# Reading a minibinder's interface with a bacterial ferredoxin

The target, the ferredoxin subunit of naphthalene 1,2-dioxygenase: MNWTRIAKVADVGDDEGMPFNLDGKELALFRSDGEFFATDNVCTHQYALLSDGYVEDGCVECPLHQAQFDLRTGEAKCAPATQPIRVYPIKVEEDDIYVAIE

The starting minibinder, 91 residues long: MREALRELRDFYERLRRVSEEDLREEVREVKREWFEAMREIRRREPSGKLSEDERELKLAVLAVFRETVLGVSKREFLRLLREVIREFERR

Computed backbone of the complex, before any changes:
Amino acid sequence: MNWTRIAKVADVGDDEGMPFNLDGKELALFRSDGEFFATDNVCTHQYALLSDGYVEDGCVECPLHQAQFDLRTGEAKCAPATQPIRVYPIKVEEDDIYVAIE
Amino acid sequence: MREALRELRDFYERLRRVSEEDLREEVREVKREWFEAMREIRRREPSGKLSEDERELKLAVLAVFRETVLGVSKREFLRLLREVIREFERR
């Protein structure tokens, strides 16, 4: 895996999403219950940014509709979303957050 | 729409009173309340859906809230939020 440093732990608050770009991909970094997650940022149902969504209990609600995604697995939890979002390996070393997109 | 704009005017006054240092944290709390307000409005609709104008308002407000994650000043944040409110009051 090719790990890329994308942010510091302090850059994102609990139940918060932050957009970032890496290698031309629109991605999102989330924090929930002290754990970090990295996903695609564009909702699979309609064009909307998941980083703008509502984060609670390890899930994010898409800002346009009631589509919810599990941040750990990317699985859609209810209609109207039927396709999962892609999630990426993430790790924290000291104060730095790393993601692997490959 | 009237209920959504009333909620936003209340949020604006609340956020205006928050210090520069506390703004980002308070916006996270307001964001939670904004999602809840939108769910309430949707639930009252026979269709179970927000109107097109309400949906546009929801997204416009979230785009302004995003700016706090990106480091916008309090002065600019409040200006942007006020502009969204004024735009949708004209509809």
């Amino acid at each position: 895996m090719n790990w890329t440093r994308i942010a510091k732990v302090a850059d994102v608050g609990d139940d918060e999403g932050m957009p970032f770009n890496l290698d031309g991909k629109e991605l999102a970094l989330f924090r929930s219950d002290g754990e970090f997650f990295a996903t695609d940022n564009v909702c699979t149902h309609q064009y909307a940014l998941l980083s703008d969504g509502y984060v609670e209990d390890g899930c994010v609600e898409c800002p346009l509709h009631q589509a919810q995604f599990d941040l750990r697995t990317g699985e859609a939890k209810c209609a109207p979303a039927t396709q999962p979002i892609r999630v990426y390996p993430i790790k924290v070393e000291e104060d730095d957050i790393y993601v692997a997109i490959e | 729409m009237r209920e959504a704009l009333r909620e936003l005017r209340d949020f604006y006054e609340r956020l205006r009173r928050v210090s520069e240092e506390d703004l980002r944290e308070e916006v996270r709390e307001v964001k939670r309340e904004w999602f809840e307000a939108m769910r309430e409005i949707r639930r009252r609709e026979p269709s179970g859906k927000l109107s097109e104008d309400e949906r546009e308002l929801k997204l416009a407000v979230l785009a302004v809230f995003r700016e706090t994650v990106l480091g916008v000043s309090k002065r600019e944040f409040l200006r942007l939020l006020r502009e969204v409110i004024r735009e949708f009051e004209r509809r």

The target site combines acidic residues, including Glu16, Asp52 and Glu61, with a more hydrophobic patch formed by Tyr54, Pro63 and Leu64. The binder meets it with helices 2 and 3.

Each mutant is built on the best design so far, called the reference, and compared with it. All structures and outcomes here are computed predictions, with no experimental measurements behind them.

## Helices 2 and 3 across the site

Problem: Binder Arg24 pairs with target Glu16 and hydrogen-bonds to the Asp11 backbone. On helix 3, Lys58 bonds to the target's Pro63 backbone, Leu62 grazes Asp52 and Pro63, and Arg66 pairs with Asp52. What does R24L/K58D/L62I/R66Y do?

Solution: The mutant ranks far lower, and its position on the target becomes uncertain. Removing three positive charges and adding a negative one probably suits this acidic site poorly, though no single mutation can be blamed.

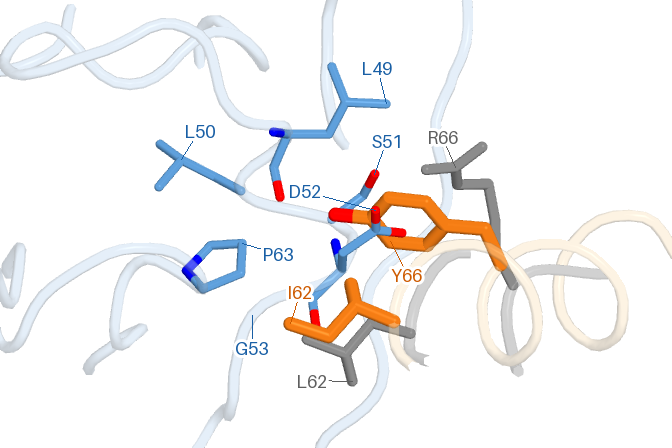
R66Y and L62I overlaid on the reference pose near target Asp52 and Pro63, with old side chains gray, new ones orange and target residues blue. Each close-up shows one of several predicted models, with close polar atoms joined by dashes; the discussion ignores those that don't recur across predictions.

Problem: Binder Phe35 lies against target Gly53, Tyr54, Glu61 and Pro63, while Val69 touches target Glu16 and Met18. How does F35M/V69R fare?

Solution: It is predicted to be strongly deleterious, with no reliable binding arrangement. Flexible methionine may be a poor substitute for a broad aromatic face, or arginine may be too large for the valine's place.

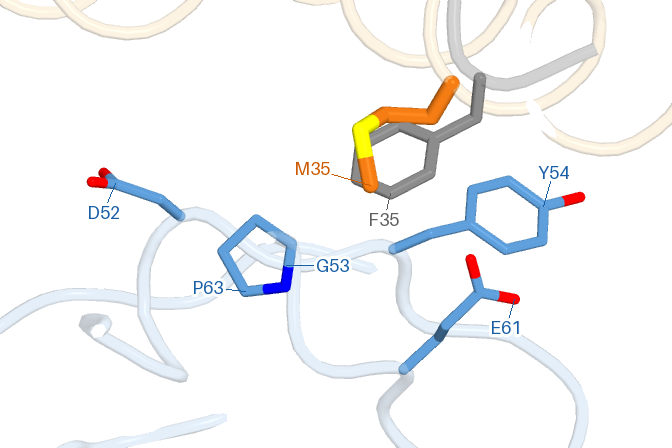
F35M beside target Gly53, Tyr54, Glu61 and Pro63.

Problem: Binder Arg42 rests on target Gln66, and Leu62 sits just within reach of target Asp52 and Pro63. What follows from R42A/L62H?

Solution: The design ranks much lower and cannot be placed with confidence. Alanine lacks arginine's reach, and histidine brings a polar ring between the two proteins. Either could be responsible.

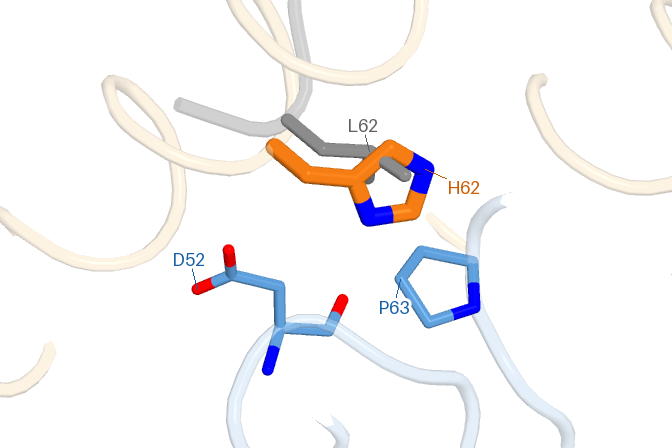
L62H next to target Asp52 and Pro63.

Problem: V69D changes only the binder valine that contacts target Glu16 and Met18. What is the effect?

Solution: The mutation is predicted to be highly deleterious, leaving no well-defined complex. A likely reason is that the new carboxylate repels target Glu16 while offering Met18 little nonpolar surface.

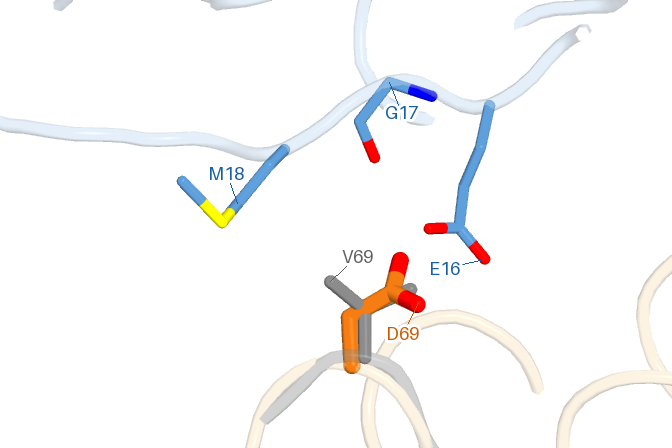
V69D superimposed on the reference pose, with target Glu16, Gly17 and Met18.

Problem: Binder Arg39 forms a salt bridge with target Glu61. How does R39F/V69I compare, given that it also alters the valine beside target Glu16 and Met18?

Solution: It ranks lower. Ile69 keeps the valine's partners, but Phe39 finds no lasting contact. Binder Phe35 also loses touch with target Glu61, as does Arg55 with target Leu64. The missing polar link to Glu61 is a plausible cause, although the two mutations are not separated.

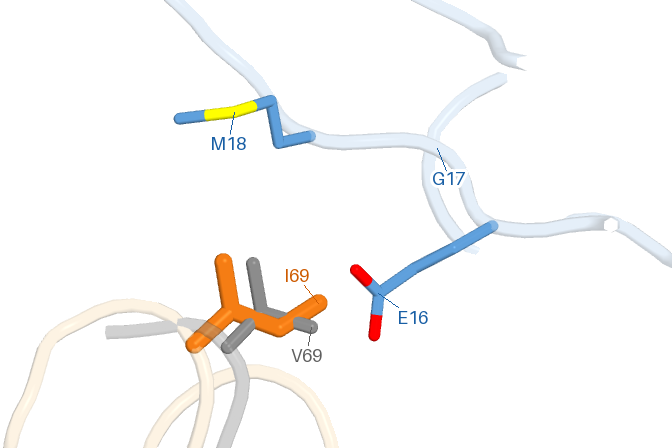
V69I alongside target Glu16, Gly17 and Met18.

## The salt bridges and their neighbors

Problem: Binder Arg28 lies along target Glu16 and pairs with its charge. What happens with R28M?

Solution: The mutant falls far below the reference, with no dependable pose. Methionine keeps a long side chain but has no charge, which suggests that arginine's positive tip matters on this acidic stretch.

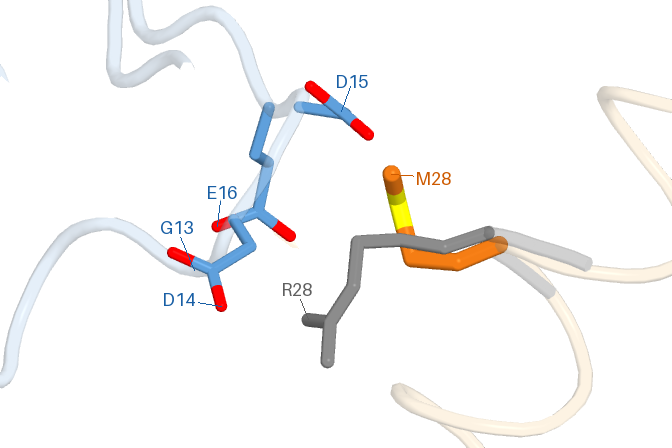
R28M facing target Asp14, Asp15 and Glu16.

Problem: Binder Arg66 makes a salt bridge to target Asp52. Where does R66E rank?

Solution: Far lower, and the binder no longer settles convincingly on the site. Reversing the charge probably turns attraction to Asp52 into repulsion.

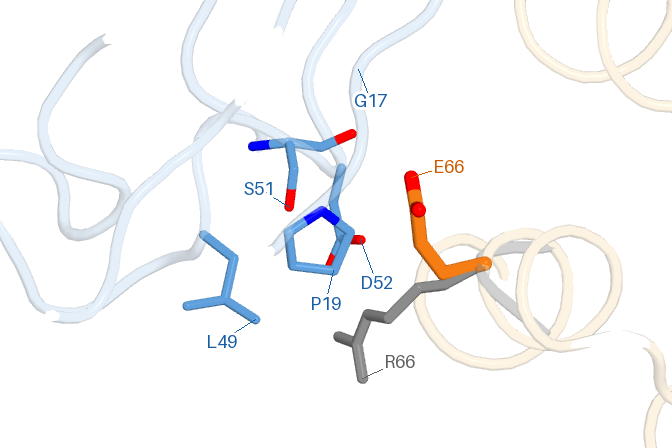
R66E laid onto the reference pose near target Pro19, Ser51 and Asp52.

Problem: Binder Arg39 pairs with target Glu61, and Lys58 donates a hydrogen bond to the target's Pro63 backbone. What does R39H/K58M bring?

Solution: The pair is predicted to be beneficial and replaces the starting design as the reference. His39 hydrogen-bonds to target Glu61 and Gln66 and leans on the latter, while Met58 nestles against Pro63. Elsewhere, binder Arg28 trades its Glu16 salt bridge for contact with target Asp15, and Val69 loses contact with Glu16. Histidine preserves a polar link that phenylalanine cannot make, and methionine suits proline's nonpolar ring, so either may contribute.

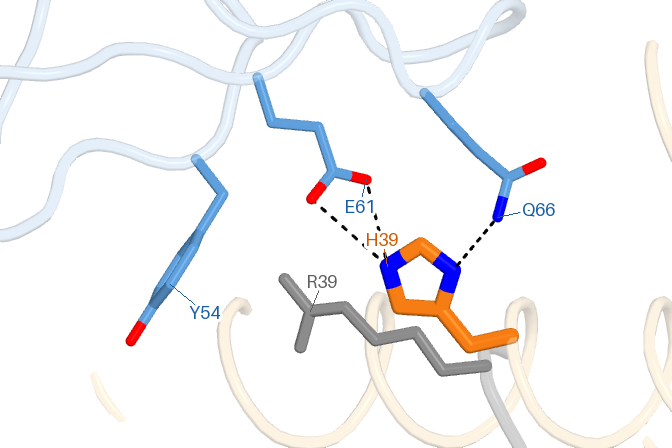
R39H among target Tyr54, Glu61 and Gln66.

## Around the target's Pro63 and Leu64

Problem: Binder Arg55 touches target Leu64, whereas Leu80, on helix 4, has no persistent target partner. How does R55D/L80R perform?

Solution: It is predicted to be about neutral, so the reference stays. Asp55 still touches Leu64, and Arg80 remains off the interface. Binder Met58 gains contact with Leu64, while Arg28 leaves target Asp15. Both mutations could be harmless, or their effects could cancel.

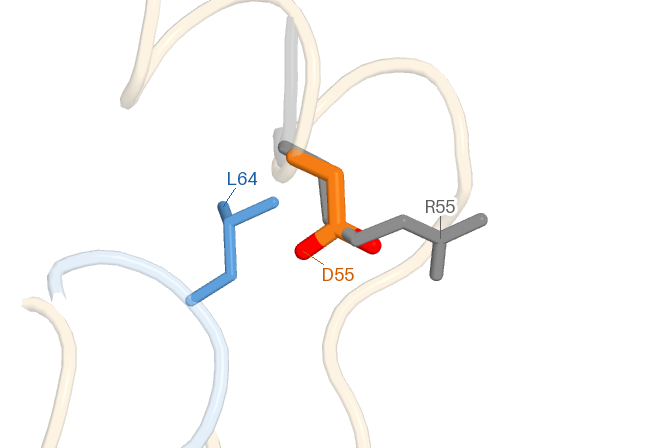
R55D beside target Leu64.

Problem: Binder Arg24 engages target Asp11 and Glu16. Arg42 now hydrogen-bonds to the target backbone at Pro63 and Leu64, besides touching Gln66. What is predicted for R24S/R42L?

Solution: A large drop in rank, with no trustworthy placement. Serine is probably too short to replace Arg24, and a leucine side chain cannot donate hydrogen bonds, so both ends of the contact strip on helix 2 may suffer.

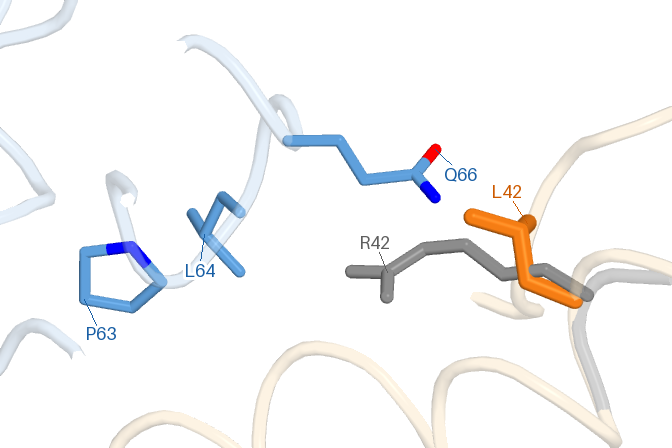
R42L overlaid on the reference pose with target Pro63, Leu64 and Gln66.

Problem: What does R55D do by itself, replacing the binder arginine that lies against target Leu64?

Solution: It ranks higher and joins R39H/K58M in the reference. Asp55 keeps the Leu64 contact, and binder Met58 now reaches Leu64 too. Binder Arg28 leaves target Asp15 and recovers its Glu16 salt bridge. Aspartate has no special preference for leucine, so the benefit may come indirectly from a shorter side chain letting the binder settle differently. The comparison also suggests that L80R offsets this gain in the double mutant.

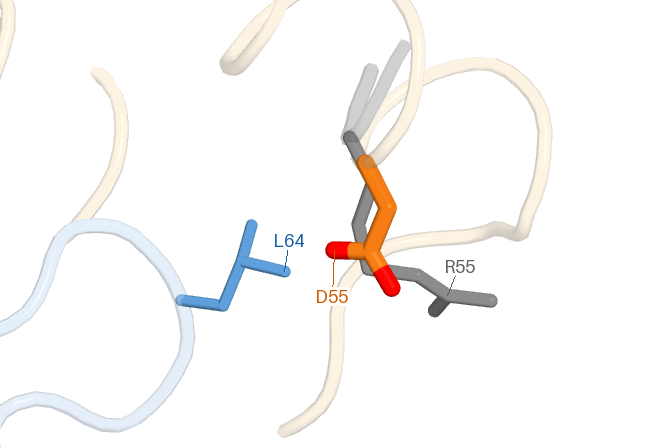
The single mutation R55D with target Leu64.

Problem: Binder Arg28 again pairs with target Glu16, and Leu59 fits against target Ala48 and Leu64. How does R28I/L59Y turn out?

Solution: It is predicted to be severely deleterious, and the binding mode is unresolved. As with R28M, losing the positive charge could be enough. Tyrosine might also crowd the leucine's space, but its own effect is unknown.

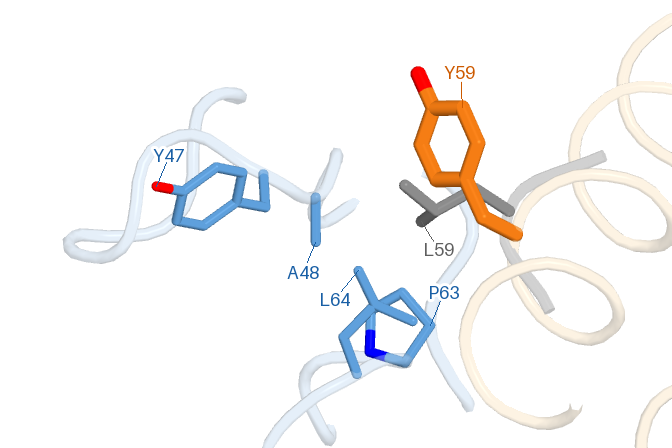
L59Y near target Tyr47, Ala48, Pro63 and Leu64.

Problem: Binder Leu62 now sits against target Asp52 and Pro63, while Arg66 touches target Pro19 and pairs with Asp52. What comes of L62D/R66F?

Solution: The mutant ranks much lower, without a credible docking position. Target Asp52 would lose a positive partner and acquire a negative neighbor, an explanation consistent with R66E.

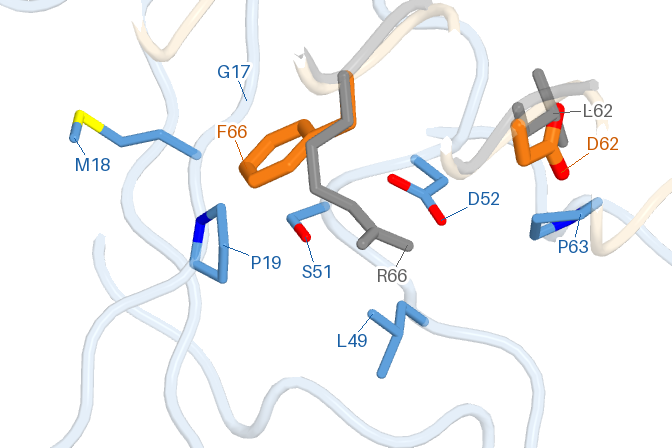
R66F and L62D superimposed on the reference pose near target Pro19, Asp52 and Pro63.

## Behind the contact surface

Problem: Binder Arg2, on helix 1, makes no sustained contact with the target. Does R2E change the ranking?

Solution: The mutation is predicted to be essentially neutral and is not kept. Glu2 also lacks a target partner, which probably explains why this charge reversal is tolerated.

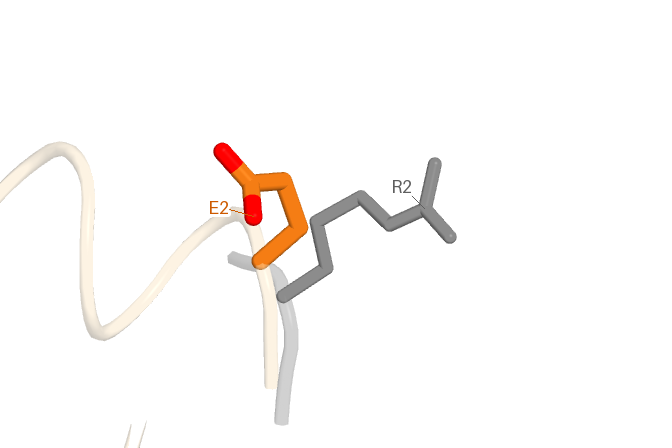
R2E, with no target residue close enough to draw.

Problem: Binder Arg2, Leu8, Thr68 and Glu83 all lack stable target contacts. How does R2E/L8V/T68V/E83R compare?

Solution: It ranks higher, and all four mutations enter the reference. None of the new side chains steadily engages the target, so contacts do not explain the gain. Altered packing or charge balance within the binder is possible. Since R2E alone is neutral, at least one of the other mutations seems to be involved.

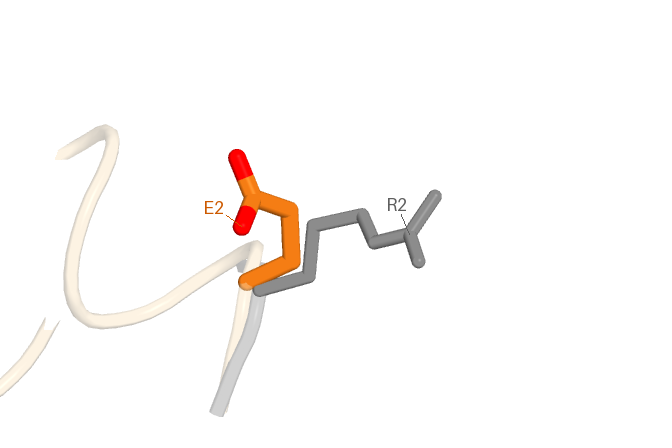
R2E in the combined mutant, with no target residue near enough to show.

## The center of the site, at the target's Asp52 and Gly53

Problem: Binder Lys31 hydrogen-bonds to the target backbone at Asp52 and Gly53, and Phe35 covers the patch around target Tyr54. Binder Asp55 touches Leu64, and Leu62 meets target Asp52 and Pro63. What does K31Y/F35Q/D55V/L62S do?

Solution: It ranks far lower, and no clear complex emerges. Two hydrophobic side chains become polar and lysine's amino group disappears, which plausibly undermines the center of the interface. The individual effects remain unknown.

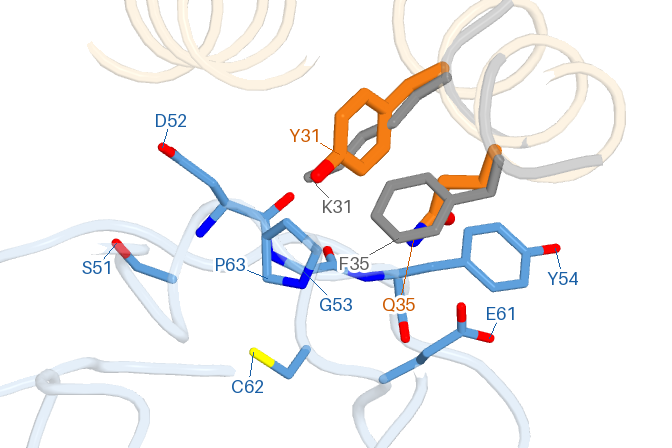
F35Q and K31Y laid onto the reference pose near target Asp52, Gly53, Tyr54 and Pro63.

Problem: Binder Arg24 engages target Asp11 and Glu16, and Lys31 bonds to the target's Asp52 and Gly53 backbone. Arg42 meets target Pro63 and Gln66, while Leu62 touches Asp52 and Pro63. Where does R24Y/K31Q/R42H/L62M land?

Solution: The combination is predicted to be strongly deleterious, with the binder's placement in doubt. Tyrosine, glutamine and histidine can all form hydrogen bonds, but may lack the charge and geometry of the residues they replace. Met62 could also play a part.

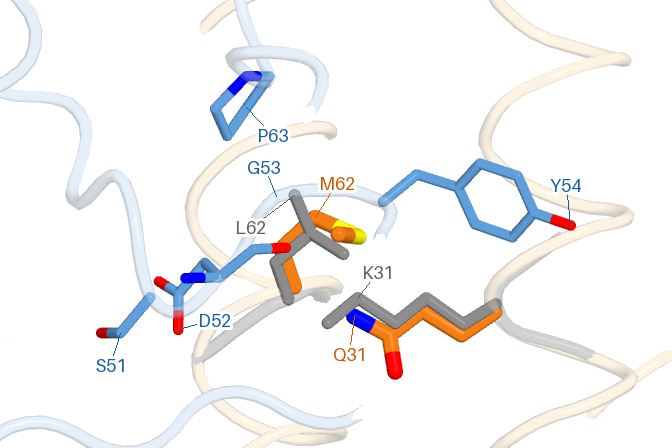
L62M and K31Q overlaid on the reference pose beside target Asp52, Gly53 and Pro63.

## The whole interface

The best design carries R2E/L8V/R39H/R55D/K58M/T68V/E83R. It ranks far higher than the start, and its interface is predicted with confidence.

Final sequence: MEEALREVRDFYERLRRVSEEDLREEVREVKREWFEAMHEIRRREPSGKLSEDEDELMLAVLAVFREVVLGVSKREFLRLLRRVIREFERR

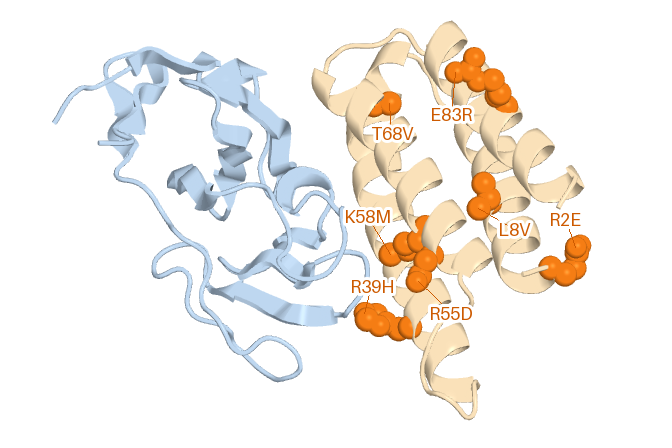
The final complex, with the target pale blue, the binder pale orange and side chains that differ from the start as orange spheres.

The predictions favor a binder that offers long, positive side chains to the target's acids and exposed backbone. Binder Arg24 and Arg28 pair with Glu16, Arg66 pairs with Asp52, Lys31 bonds to the Asp52 and Gly53 backbone, and Arg42 bonds to that of Pro63. Single mutations support Arg28 and Arg66 directly, while the case for the others rests on contacts and combined mutations.

Over the target's Tyr54, Pro63 and Leu64, the favored surface is hydrophobic, with aromatic Phe35 accompanied by Met58, Leu59 and Leu62. Binder position 39 appears to need a polar partner for Glu61, such as histidine, and position 55 does better with aspartate than arginine, so positive charge helps only where it is well placed. Positions outside the interface can matter too.

The predictions argue against removing the charge at binder position 28, placing acids at 66 or 69 opposite the target's own, and replacing several of the central hydrophobic or backbone-bonding side chains at once.